Interviewer: The target is a DUF3052 family protein, possibly a single domain of it, and the binder is a 70-residue miniprotein.

Target sequence: MVAVSDEAVEDGIADVLGVEPWMVVQTRNWSRPGDADFLGGVRAALERRCGGELLDESADEIVDVVLLCWRAEDGDADDLVDALMDAMGNLADFGRIWLITPDTGHDGQIDPDELAESVPTAGLVSILDVSLGDGRQAIKLMFPPWRQTRPLRVSAIRDELRRRGVGPSESGGSRSP

Starting binder: SSEEEKRLKSFERKLENMKNLFKKELPDPGKIAEIFKKFLKEVVGDQPDIKEDSPEAKKIKEKIFQEVAQ

In silico complex, binder last:
């Protein structure tokens, strides 16, 4: 399976999922044996992109991205809502959940009407969906715009670093990276 | 608070990830400066749930200072 092991193809998945080098990424429901090879490739690409290991369900910290796998046999609409709410628990306000699920017409596809009901019920908005290949898609879910708040300003950080004698200035200081 | 701790853990992980990427592939100085600037702008400066003058913001600033000074 040449395309599956190609780092360039795998890194393209990280681009499609919008994962940047510093992001904190959590996986949920990634233990299904039939998905192990596919998800292994996704994990490798994302760990290369982020510079660290992906978090599992036990992590208790704010995350930028949650990758939630879900198939119709994993539960009904209420179970999906519960899984989405669990995924939201530590999600940053501008973060996203990618719901990884069988593509239209493939075994295990979530009933489209149930999906259309579950996402808003959990308090999320469906933004777009992309194909991941191998009969799988990813649906991007985010908090609605009125839940997203203003960030800490860069100027405040820059001023604090300058006050401490540190920062991106050409002034050498006493430390070494 | 528990929420403050989760934000600080997340920030610490982002810094560790950045350090690992730097160690793994020491890039040219221009790329390092670009990555650091983008990190500050997109991760800390644009965090939507952290007010600029809050205790959380102060802790994040102190952590950045420690990591940059090293």

Where does the binder sit?

Designer: It covers target loops around W22, G51 and I62, and reaches the helical stretch from L152 to R164. Every structure and binding outcome here is a prediction, with no experimental measurement behind it.

Interviewer: Binder K61, in helix 3, rests against target I157. Does K61D help, hurt or do neither?

Designer: It hurts predicted binding, and no reliable pose emerges. Short, charged aspartate probably cannot replace lysine's long hydrocarbon stem against isoleucine.

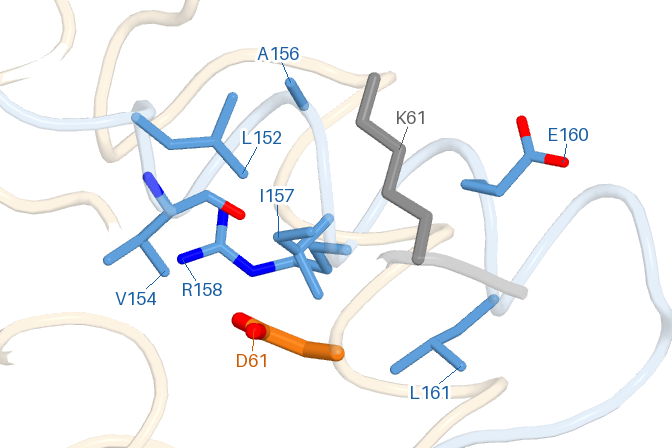
K61D near target I157 and L161, with the old side chain gray, the new one orange and target residues blue. Each close-up shows one of several predicted models, with close polar atoms joined by dashes; the description keeps to bonds found in a majority of the models.

Interviewer: Binder loop residue D49 lies near the like-charged target D93, and binder A57 grazes target L152. What's the outcome of D49A with A57I?

Designer: A predicted reduction in binding. The pose shifts and binder L21 picks up target R49, but neither new residue makes a lasting contact. Any relief of charge repulsion seems outweighed, though neither change can be blamed alone.

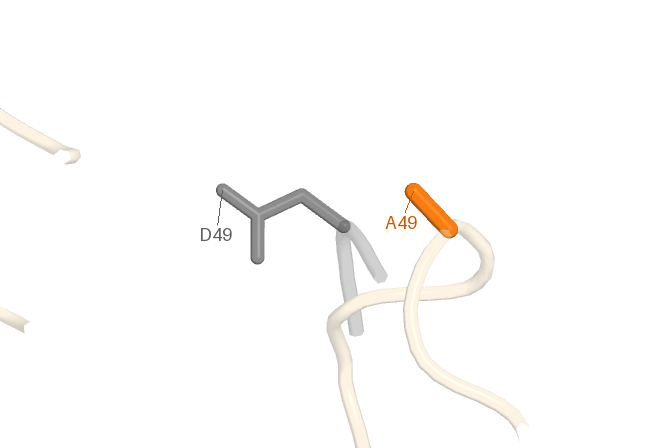
D49A, with no target residue close enough to draw.

Interviewer: In helix 1, binder K6 forms a salt bridge with target D60 and hydrogen bonds with N90 and, backbone to backbone, I62. Binder N17 touches target C50 and G51. Would K6I with N17D be a step backward?

Designer: Yes, computed binding worsens greatly, leaving no trustworthy pose. Isoleucine cannot make lysine's polar side-chain contacts, which may matter, but N17D could also contribute.

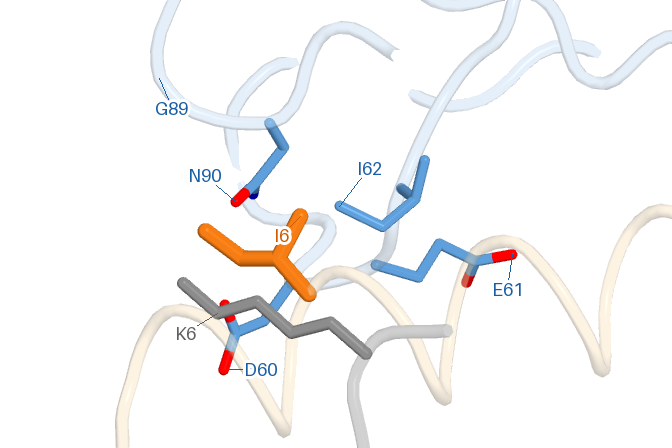
K6I beside target D60, I62 and N90.

Interviewer: Binder V44, in a loop, and K61 both lean on target I157. Is binding diminished with V44L and K61M?

Designer: Yes, it is predicted to diminish, and the binder's placement becomes uncertain. Both replacements are hydrophobic, so that property alone apparently does not satisfy this patch.

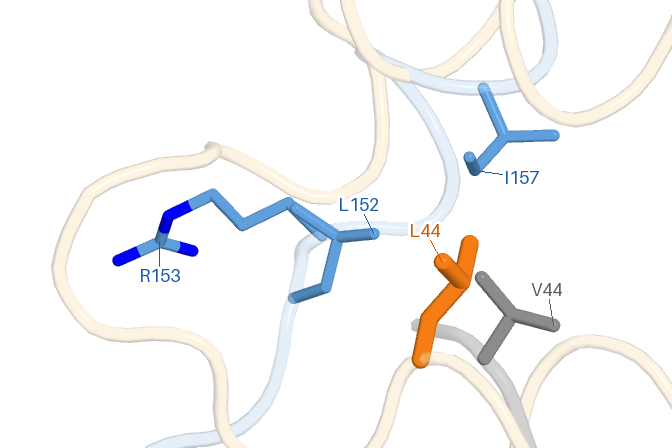
V44L near target L152, R153 and I157.

Interviewer: Binder L21, in helix 1, nestles against target P21, C50 and G51. Does the L21Q variant lose affinity?

Designer: Yes, a large loss is predicted, with no dependable pose. A polar amide probably suits this largely nonpolar spot poorly.

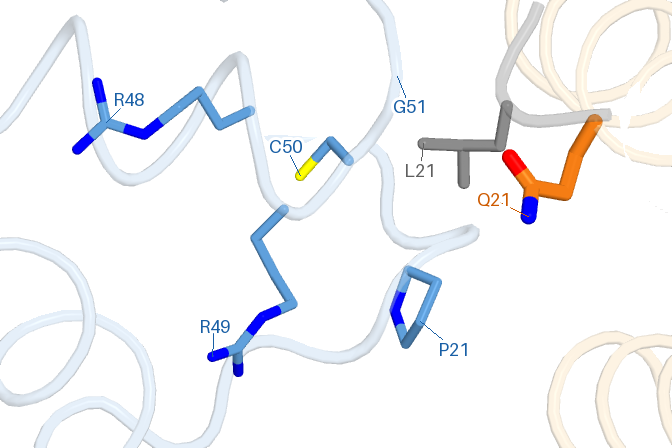
L21Q beside target P21, C50 and G51.

Interviewer: Binder E42, in helix 2, lies against target W22. How do you rate E42K?

Designer: It hurts modelled binding. K42 still touches W22, but binder K38 loses both that tryptophan and its salt bridge to target E20. A new positive charge one helical turn away may push K38 aside.

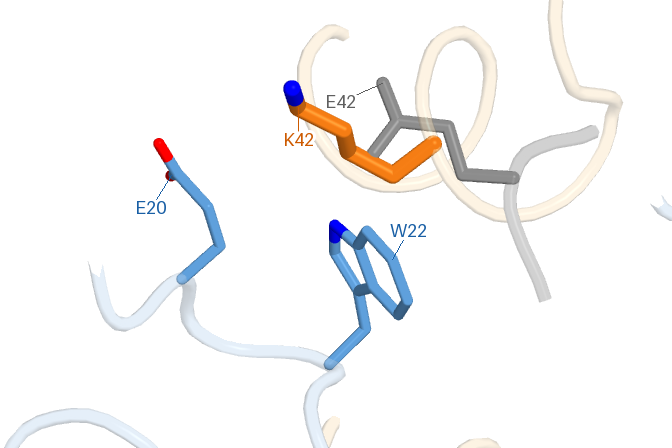
E42K with target E20 and W22.

Interviewer: Binder K6 engages target D60 through I62 and N90, while binder I64, in helix 3, meets target I157. What comes of K6R with I64F?

Designer: A large reduction in predicted binding, without a convincing pose. Either bulkier side chain might fit badly, and this pair cannot tell us which.

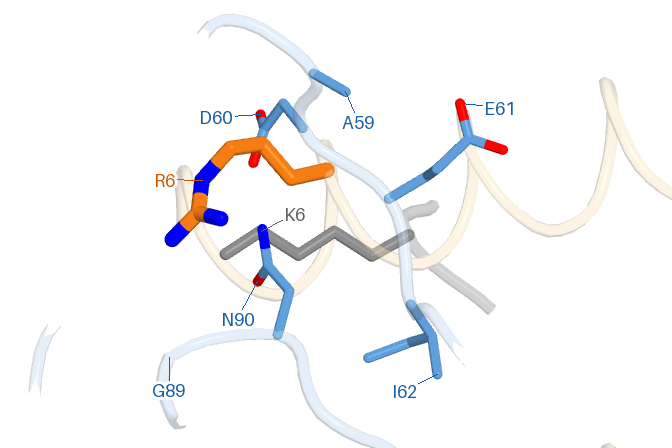
K6R near target D60, E61, I62 and N90.

Interviewer: Binder K41, in helix 2, brushes target V154, and binder V44 contacts target I157. Would K41E with V44G set the binder back?

Designer: Yes, binding is expected to worsen. Neither replacement holds a stable target contact. Glycine removes valine's packing surface and may loosen the loop, though the charge reversal could matter too.

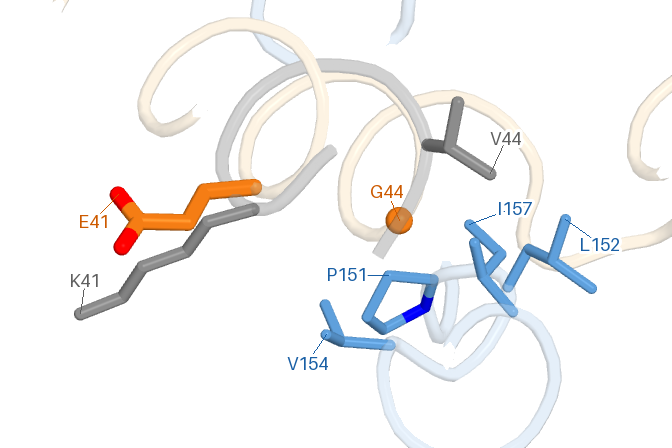
V44G and K41E near target L152, V154 and I157.

Interviewer: Binder K14, in helix 1, lies along target W22 and V24 and pairs with D64. Does K14A diminish binding?

Designer: Yes, severely in the prediction, and no clear pose results. Lysine probably does two jobs that alanine cannot: its stem covers nonpolar residues while its tip forms a salt bridge.

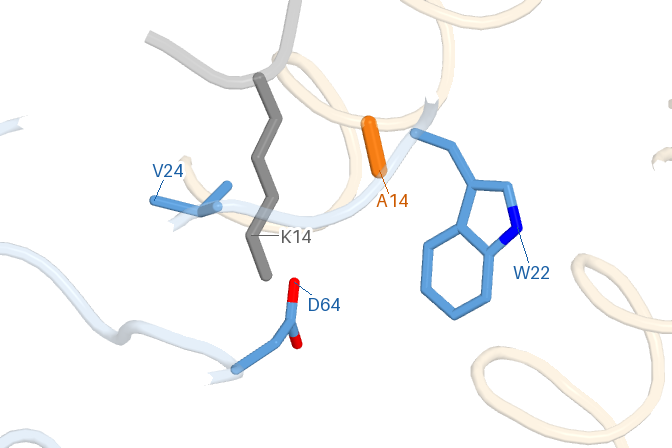
K14A with target W22, V24 and D64.

Interviewer: Binder loop residue Q47 only skims target R150, P151 and L152. Does Q47S cost affinity?

Designer: No, it gains predicted affinity and becomes the baseline. S47 makes only glancing contacts, but the pose shifts. Binder R7 now touches target R150 and hydrogen-bonds to its backbone, and binder F11 meets target L152. The smaller side chain may let helix 1 settle against this region.

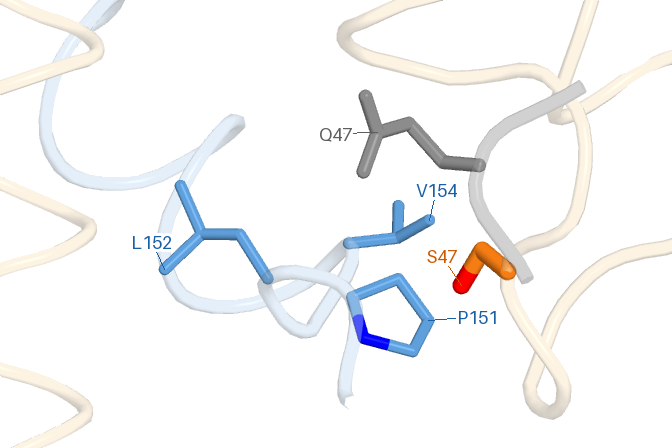
Q47S near target P151, L152 and V154.

Interviewer: Binder R7 now touches target I62 as well as R150. Is R7H helpful, harmful or neutral?

Designer: Helpful, by prediction, so it joins Q47S in the baseline. H7 keeps I62 and releases R150. Binder L8 gains target A156, and binder F11 moves from target L152 to L161. Binder E16 loses its salt bridge to target R164, and binder E67 leaves L161. The new nonpolar packing may outweigh those losses.

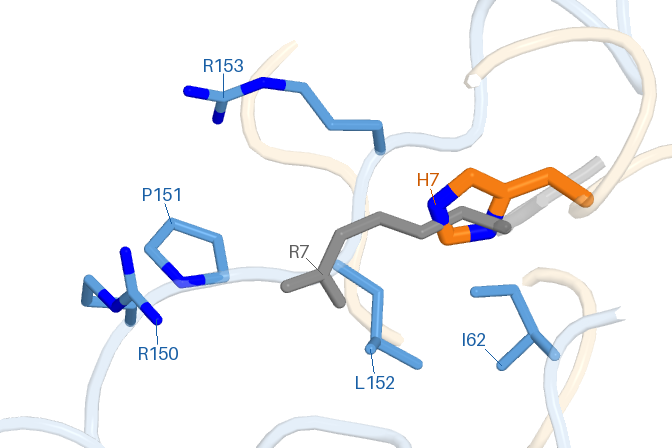
R7H with target I62, R150 and R153.

Interviewer: Binder K6 still bridges to target D60, and binder F39, in helix 2, presses on target W22. What's the outcome of K6R with F39Y?

Designer: A large drop in computed binding. R6 adds a hydrogen bond to the backbone of target G89 but loses the salt bridge, and Y39 has no stable contact. The pose shifts, and binder L8, I35 and S47 lose packing. Both variants containing K6R fare badly, which casts suspicion on arginine without isolating it.

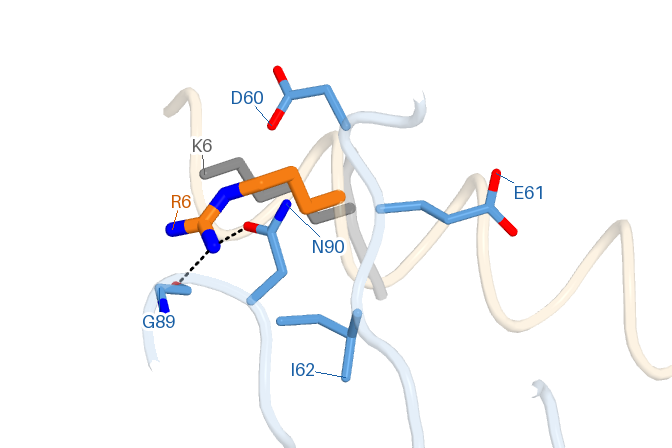
K6R beside target D60, G89 and N90.

Interviewer: Binder E16 now has no regular partner, while binder E42 touches target W22 near the like-charged D64. Would E16Q with E42D be a step backward?

Designer: No, a predicted step forward, and both enter the baseline. D42 stays against W22 and near D64, adding a hydrogen bond to W22 and a backbone hydrogen bond with target R153. Q16 remains unengaged, and binder L21 loses target C50. The shorter acid may fit better, but the credit belongs to the pair.

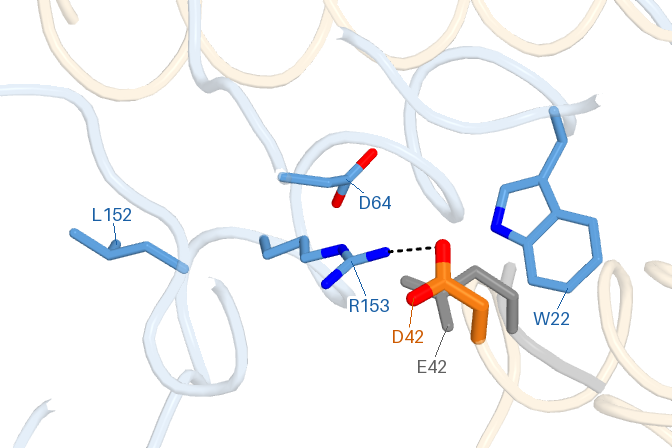
E42D with target W22, D64 and R153.

Interviewer: Binder A69, in helix 3, has no persistent target contact. Is binding diminished in the A69K variant?

Designer: No, predicted binding is about the same, and the baseline stays. K69 finds no partner either. Elsewhere, the binder gains contacts with target V154 and S155 and loses some packing on N90, apparently to little net effect.

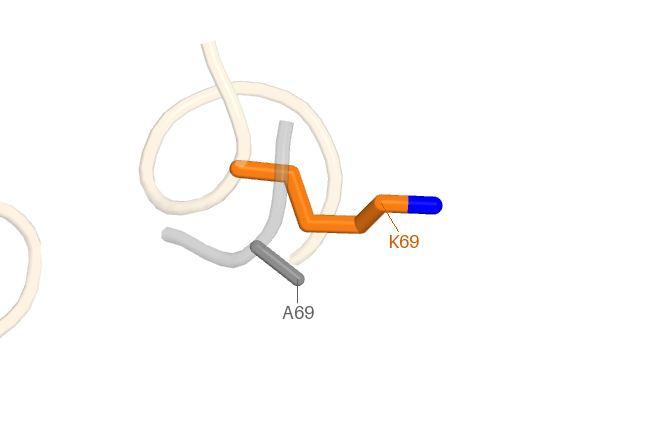
A69K, with no target residue near enough to show.

Interviewer: Binder K31, in helix 2, also lacks a steady partner. Does K31Q lose affinity?

Designer: No, computed affinity is roughly preserved, and the change is not kept. Q31 also stays off the target, which probably explains why.

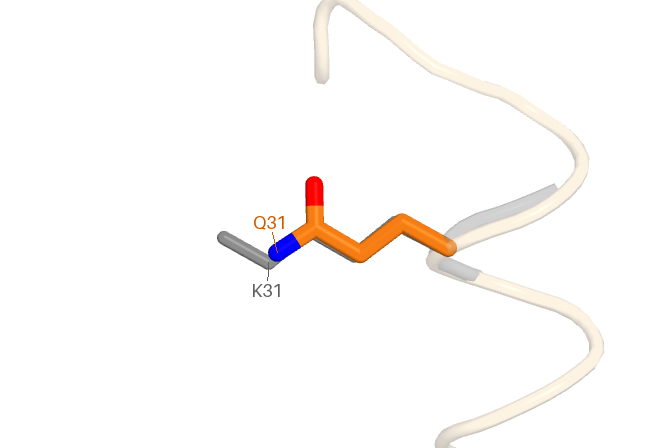
K31Q, with no target residue within drawing range.

Interviewer: Which design is best overall?

Designer: The one carrying R7H, E16Q, E42D and Q47S. It is predicted to bind far better than the start, with a confidently modelled interface.

Final binder: SSEEEKHLKSFERKLQNMKNLFKKELPDPGKIAEIFKKFLKDVVGDSPDIKEDSPEAKKIKEKIFQEVAQ

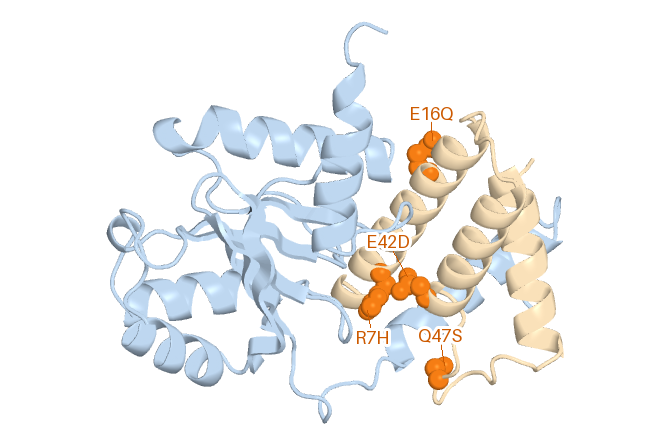
The whole final complex, with the target pale blue, the binder pale orange and side chains that differ from the start as orange spheres.

Interviewer: What does this target want from a binder?

Designer: The predictions favor an interface carried by helix 1, with lysine at 14 spanning target W22, V24 and D64, and nonpolar leucine at 21 against target P21. Lysine at 6 also appears preferred beside target D60 and N90, though that evidence comes from paired changes. Histidine at 7 is favored over arginine, alongside hydrophobic binder L8 and F11 facing the target's helix.

Around target W22, the best model places binder M18, I35, K38 and F39, with a short acid at 42. In the following loop, small serine is favored over glutamine at 47.

The predictions argue against trimming binder position 14, making 21 polar, or putting a positive charge at 42. Variants altering binder V44, K61 or I64, which initially touch target I157, all fare worse, while the changes at unengaged positions 31 and 69 offer no clear predicted gain.